Shaping a minibinder for a DUF59 protein

The target is a DUF59 domain-containing protein from Chloroflexota, and the sequence shown may be one domain of it.

Target: MDRDQLQKDVIKRLQSVIDPETGVDIVRMRLIQDITIDDEGNICYVFKPSSPLCPIAVPLALSIMRAISEVPGIMRQKIEVKEYSQAEALTELLQNLFKI

Starting binder, 69 residues: SRELFDRLFRIMRGVVPEEDKEEMDKLYEKFKDLPVEEAIDRIAKDYLRHALRTYLGGREDLFPDYLNQ

Folding the sequences together gives this model.
């Protein structure tokens, strides 16, 4: 697996995710940080909403997760939410999404 | 699932100003029967329209195009 190409593919797909409040893609807004991908296609990353009280953080996180899941070669993902007033609750829910 | 939707919604409700929580509760009832991702998206969009309308005094011509569609 070419991890460098896979990371480029992930970043390209994330550029299609638009923050509905600003109309700007989330990569340009620097809302995604610390991307790591292993040889098995497991991706970890940080989602940092634009403010601690961002009213659209939840739907935006779901859009990000869907976009990453559609990238060929990505097998599993682990999102961590940071700098958000509900970071721990949202992180827990999103990381256990299919277990509920 | 209903439990997932309720938990995601409560997170959204928790970050809006107190004066807007009644509007959030109305949006919950309006969309609760849709699939979770669609319901969350619609609640967020309608809330943004509500908030902008409050600050712009009904000047909907000033909203971003996607909120007027």
């Amino acid at each position: 697996m070419d991890r460098d190409q896979l990371q480029k593919d992930v970043i390209k797909r994330l550029q299609s995710v638009i923050d509905p409040e600003t109309g700007v893609d989330i990569v340009r807004m620097r809302l995604i940080q610390d991307i790591t991908i292993d040889d098995e296609g497991n991706i970890c990353y940080v989602f940092k909403p634009s403010s601690p009280l961002c009213p659209i953080a939840v739907p935006l996180a779901l859009s990000i997760m869907r976009a990453i899941s559609e990238v060929p070669g990505i097998m599993r993902q682990k999102i961590e939410v940071k700098e958000y007033s509900q970071a721990e609750a949202l992180t827990e829910l999103l990381q256990n999404l299919f277990k509920i | 699932s209903r439990e997932l939707f309720d938990r995601l919604f409560r997170i959204m409700r928790g970050v809006v100003p107190e004066e807007d929580k009644e509007e959030m509760d109305k949006l919950y009832e309006k969309f609760k029967d849709l699939p979770v991702e669609e319901a969350i998206d619609r609640i967020a969009k309608d809330y943004l329209r509500h908030a902008l309308r409050t600050y712009l005094g009904g000047r909907e011509d000033l909203f971003p195009d996607y909120l007027n569609q």

The target's site combines helical residues, including V58, P59, L62, R66, A89, L90 and L93, with loop residues at 18–23, 53–56 and 84–86. All structures and binding effects here are computed, and none is measured. Each step makes swaps in the parent sequence, the best binder so far, and is judged against it.

Step 1. In the binder's first helix, I11 nestles among target V58, Y84, Q86, A89 and L90, while M12 lies against target V58 and P59. What follows from I11→F with M12→Q?

Prediction: Affinity is lower, and the binder cannot be placed reliably. The ring may crowd its niche, or the polar amide may suit a greasy surface poorly.

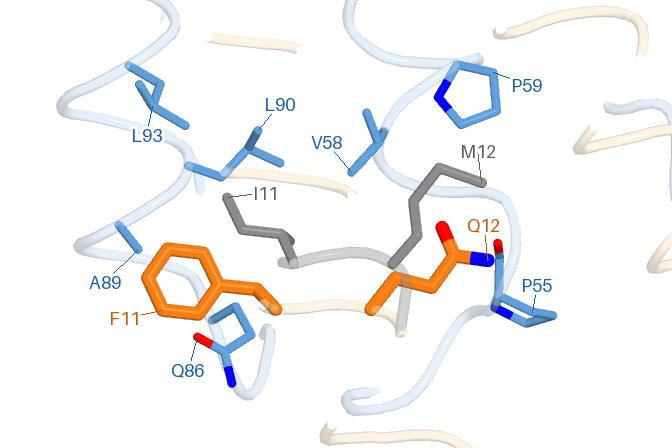
I11→F and M12→Q, overlaid on the earlier pose near target V58, P59 and L90, with old side chains gray, new ones orange and target residues blue. Only one of the repeated predictions is pictured each time, with dashes for its possible hydrogen bonds; some don't hold up in repeat predictions, and the text doesn't count them.

Step 2. Binder L4 touches target L93 and L97, and Y47, in helix 3, rests on target P55; S1 and E3 have no lasting partners. How do S1→G, E3→Q, L4→F and Y47→N fare?

Prediction: This variant has lower affinity and an uncertain pose. Disturbed hydrophobic packing at 4 or 47 is plausible, but no swap is isolated.

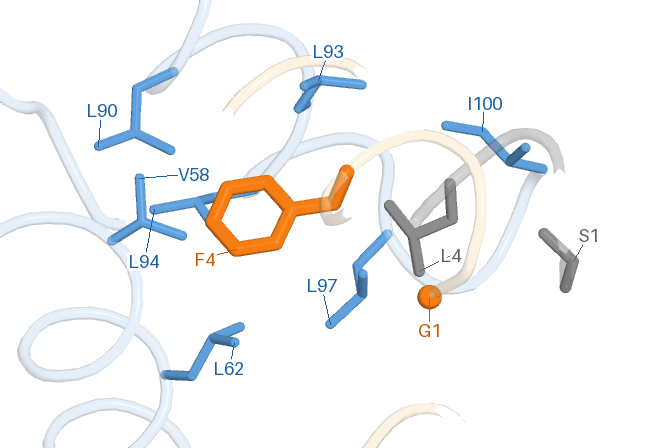
L4→F and S1→G, overlaid on the earlier pose near target L93 and L97.

Step 3. G14, in the binder's first helix, makes no consistent contact with the target. What does G14→E do?

Prediction: Affinity is much higher, and this becomes the parent sequence. The glutamate leans on target Q86. A side chain here probably extends the interface, and replacing flexible glycine may also steady the helix.

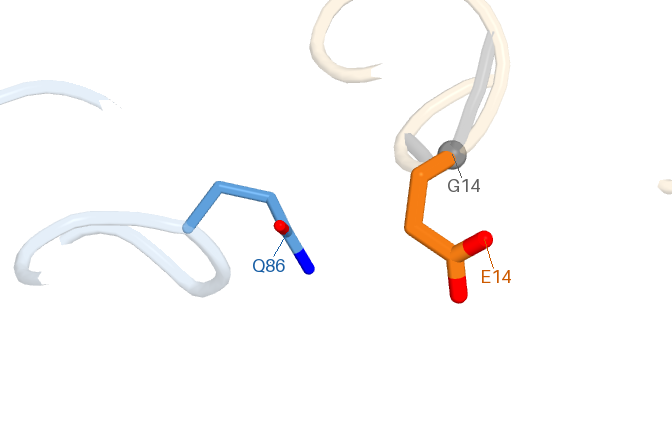
G14→E beside target Q86.

Step 4. Binder L56 sits in a loop without a regular target partner. Does L56→M matter?

Prediction: Affinity is essentially unchanged, so the parent sequence stays. Methionine finds no partner either, as might be expected of a similar side chain outside the interface.

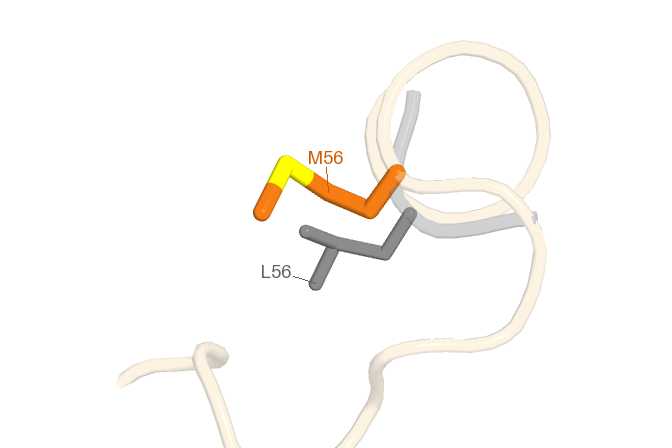
L56→M, with no target residue close enough to draw.

Step 5. R7, in the binder's first helix, lies against target L93. What happens with R7→F?

Prediction: Much lower affinity results, with no dependable pose. Arginine can offer its flexible carbon stem to leucine while keeping its charge in water, an arrangement a rigid ring probably cannot copy.

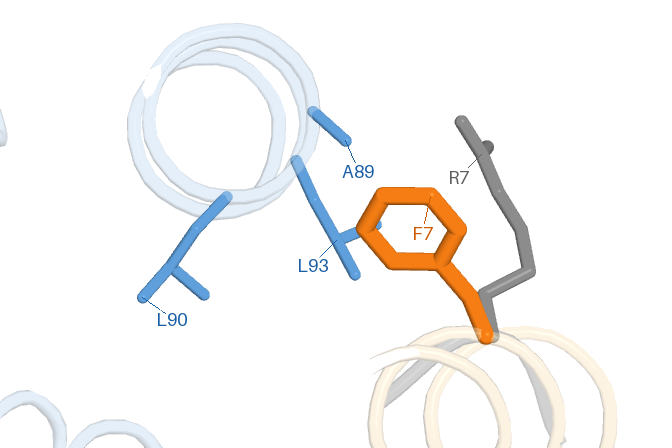
R7→F, overlaid on the earlier pose near target A89, L90 and L93.

Step 6. Binder E14 touches target Q86, and L48, in helix 3, meets target P20, E21 and I56. What comes of E14→L with L48→H?

Prediction: Affinity is about level, and neither swap is kept. L14 still reaches target Q86, while H48 retains only target E21. Binder I11 gains target L93, but M12 loses target P59, and Y66 loses hydrogen bonds to the target backbone at P20 and G23. Position 14 may not need a charge, although the swaps could offset each other.

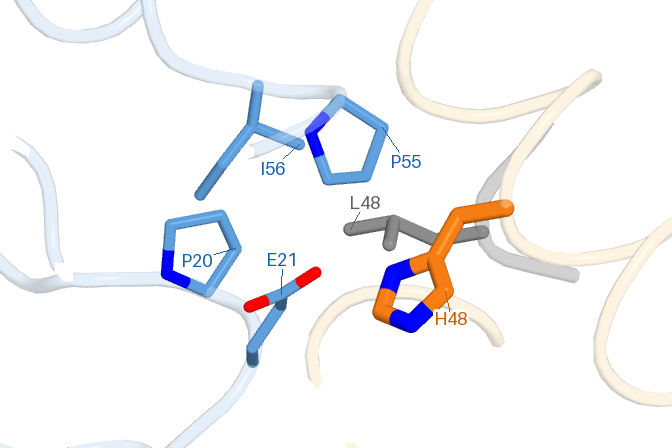
L48→H near target P20, E21, P55 and I56.

Step 7. Binder M12 covers target V58 and P59. How does M12→E compare?

Prediction: Affinity is far lower, and no convincing pose emerges. Pressing a carboxylate against valine and proline likely strips away its water without compensation. The glutamine variant in step 1 also fits a preference for nonpolar chemistry here.

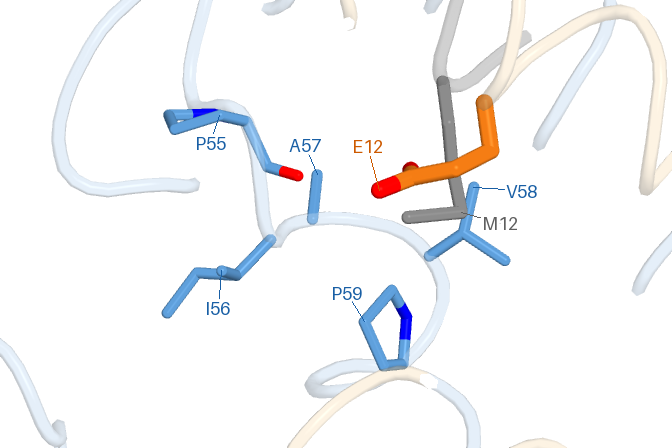
M12→E near target P55, I56, V58 and P59.

Step 8. L8, in the binder's first helix, contacts target V58 and L93. What is the effect of L8→M?

Prediction: The swap gives much lower affinity. Methionine keeps those partners and adds target L62, but binder I40 loses that same residue. Binder L48 also leaves target P20, and Y66 loses its hydrogen bond there. The longer chain may intrude on its neighbor and unsettle the wider fit.

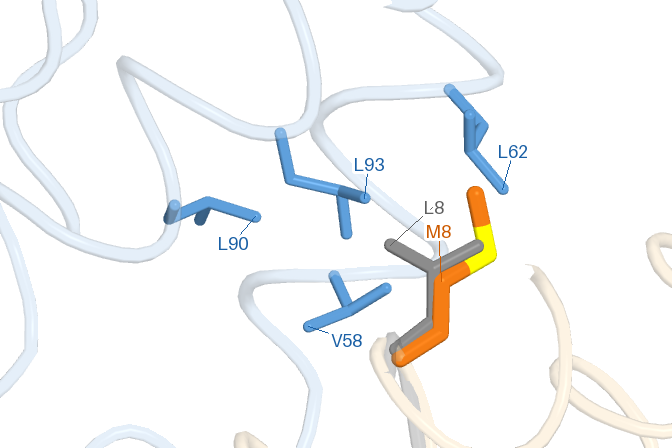
L8→M among target V58, L62, L90 and L93.

Step 9. Binder E14 meets target Q86. Along helix 3, E37 forms a salt bridge with target R66, A44 touches target P59, and L48 meets target P20, E21 and I56. What about E14→K, E37→L, A44→I and L48→Y together?

Prediction: Affinity is much lower. K14 keeps target Q86, L37 trades the salt bridge for target L62, I44 adds target I56, and Y48 hydrogen-bonds to target E21, gaining P55 but losing P20. Binder I40 and Y47 lose target V58 and P55, respectively, and Y66 loses its bond to target G23. The missing charge pair or crowding could be responsible.

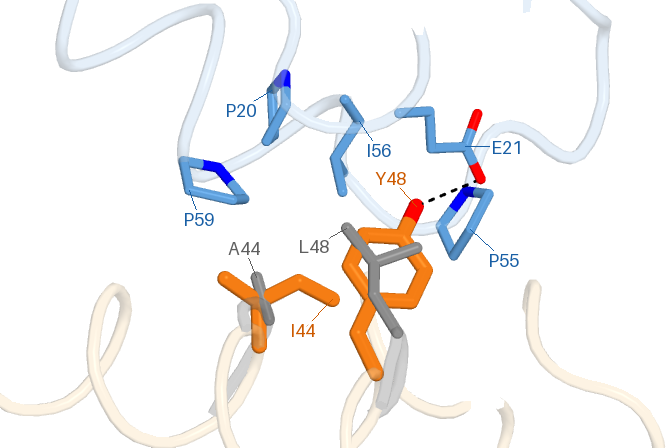
L48→Y and A44→I near target E21, P55, I56 and P59.

Step 10. Binder R2 in helix 1, E22 and E23 in helix 2, and L52 in helix 3 all lack stable target contacts. What do R2→K, E22→A, E23→F and L52→A bring?

Prediction: Affinity is higher, and all four enter the parent sequence. None of the new residues engages the target, but the binder's tail adjusts: P64 meets target G23, L67 meets target P20, and Y66 leaves target G23 and hydrogen-bonds to the backbone of target D19. The benefit seems indirect and cannot be assigned to one swap.

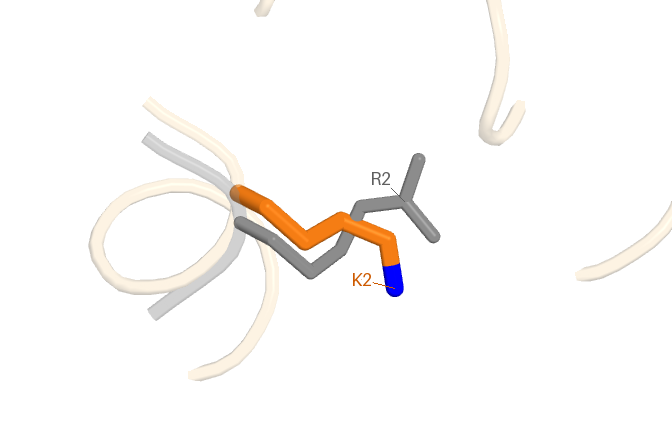
R2→K, with no target residue within drawing range.

Step 11. V15, in the binder's first helix, sits against target L53 and Y84. Where does V15→W lead?

Prediction: It leads to far lower affinity and a different pose, with tryptophan against target L62, R66, F98 and I100. The large ring probably cannot fit the space valine occupied.

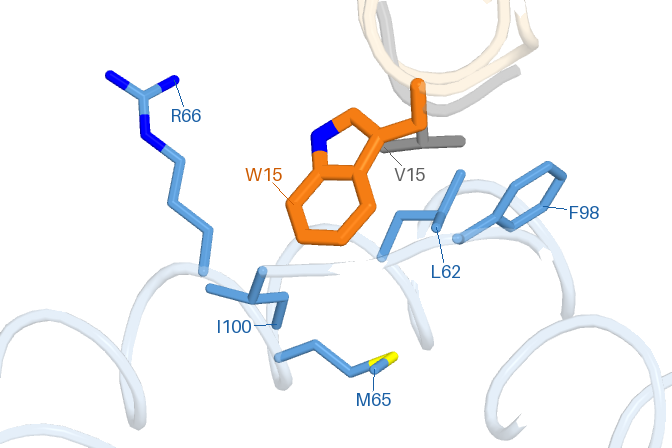
V15→W near target L62, R66, F98 and I100, with the old binder overlaid on the new pose.

Step 12. E19, in the binder's second helix, has no persistent target partner. What does E19→A change?

Prediction: Affinity is lower and the pose shifts. Alanine makes no contact either, yet binder Y47, L48 and P64 lose target P55, E21 and G23, respectively. The contacts do not reveal why.

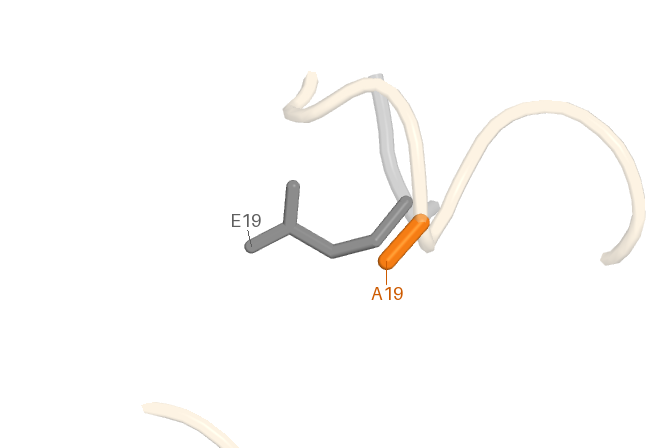
E19→A, with the old binder overlaid on the new pose and no target residue near enough to show.

Step 13. Binder R7 touches target L93. In the tail, Y66 lies against target I18 and P20 and hydrogen-bonds to the target's D19 backbone. How do R7→L and Y66→L perform?

Prediction: The pair has lower affinity. L7 keeps target L93, but L66 holds only target P20, which binder L67 now loses. Leucine lacks tyrosine's broad ring and hydroxyl, which may loosen the tail, though the swap at 7 could contribute.

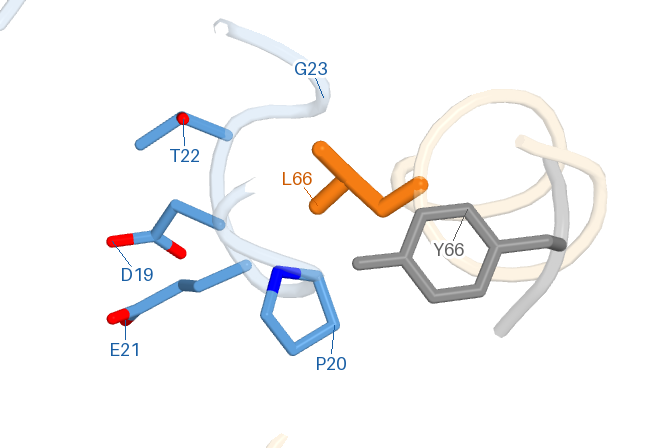
Y66→L near target D19, P20 and G23, with the old binder overlaid on the new pose.

Step 14. Binder V15 meets target L53 and Y84, loop residue V16 grazes target P55, and I40, in helix 3, covers target V58, P59 and L62. Y66 holds target I18, D19 and P20. What follows from V15→Y, V16→L, I40→G and Y66→V?

Prediction: Affinity is much lower, and the binder sits differently. Y15 meets target P20 and L16 meets target P59, while G40 and V66 merely brush target L53 and A89. Added bulk at 15 and lost packing at 40 and 66 are all possible causes.

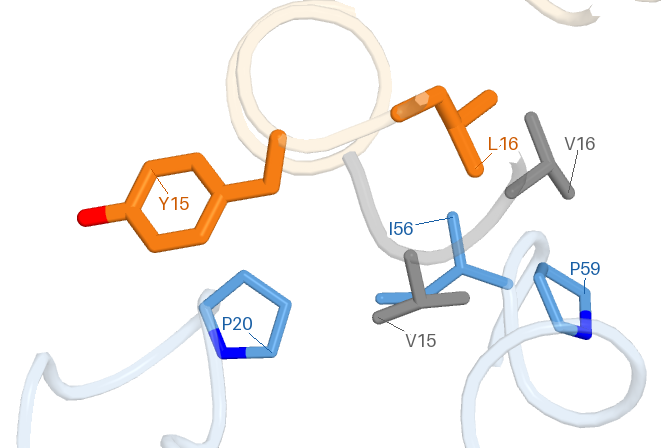
V15→Y and V16→L near target P20, I56 and P59, with the old binder overlaid on the new pose.

Step 15. Binder R7 rests on target L93, and I11 sits among target V58, Y84, Q86, A89 and L90. What happens with R7→L and I11→L?

Prediction: Far lower affinity follows. L7 retains its partner, but L11 loses target V58 and Y84. Isoleucine's branching may fit this niche better, though neither swap is tested alone.

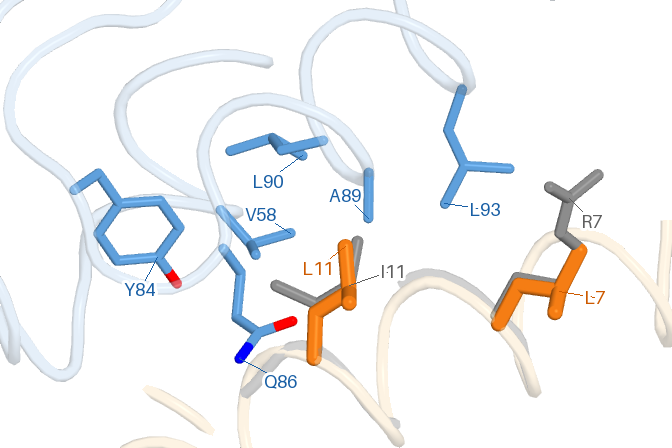
I11→L and R7→L near target V58, Y84, L90 and L93.

Step 16. Binder A51, in helix 3, and binder L62, in a loop, have no sustained target contacts. What do A51→V and L62→V produce?

Prediction: Affinity is higher, and both swaps are kept. Neither valine engages the target, but binder Y66 regains contact with target G23. Changed packing within the binder may position the tail better.

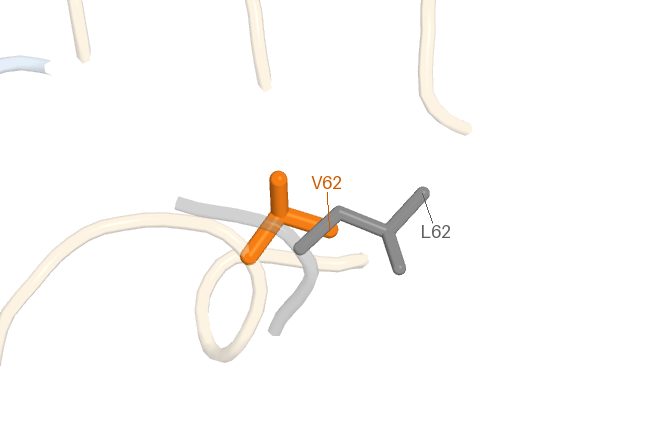
Binder L62→V, with no target residue close enough to draw.

The best design is the step 16 variant, carrying R2→K, G14→E, E22→A, E23→F, A51→V, L52→A and L62→V. Its modelled interface is confident, and its predicted affinity is much higher than the starting binder's.

Final binder: SKELFDRLFRIMREVVPEEDKAFMDKLYEKFKDLPVEEAIDRIAKDYLRHVARTYLGGREDVFPDYLNQ

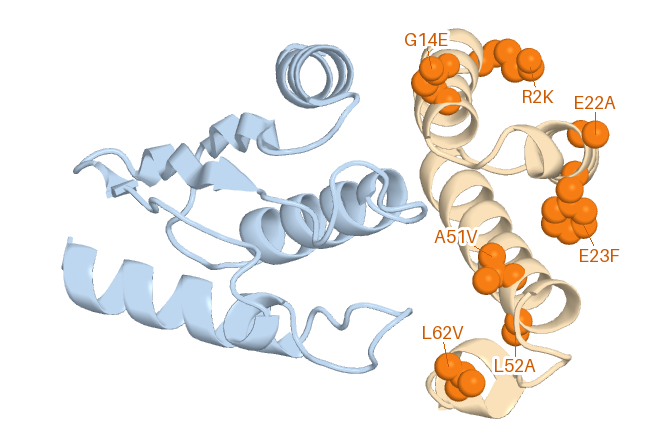
The final complex, with the target pale blue, the binder pale orange and side chains that differ from the start as orange spheres.

The predictions favor closely fitted nonpolar side chains over the target's V58, P59 and neighboring leucines, supplied by binder L4, L8, I11, M12, I40 and A44. At the margins, they favor flexible arginine at 7, compact valine at 15, and a side chain at 14 that reaches target Q86, with glutamate the best supported. The best model also keeps binder E37 paired with target R66, Y47 on target P55, and L48 and the tail against the target's 18–23 loop, where Y66 provides a ring and a hydrogen bond. These contacts are less certain as requirements, since those residues are never swapped alone.

The predictions argue against large rings at binder positions 7 and 15, a negative charge at 12, methionine at 8 and alanine at 19. Even conservative swaps, or swaps outside the interface, call for a check of the whole modelled fit.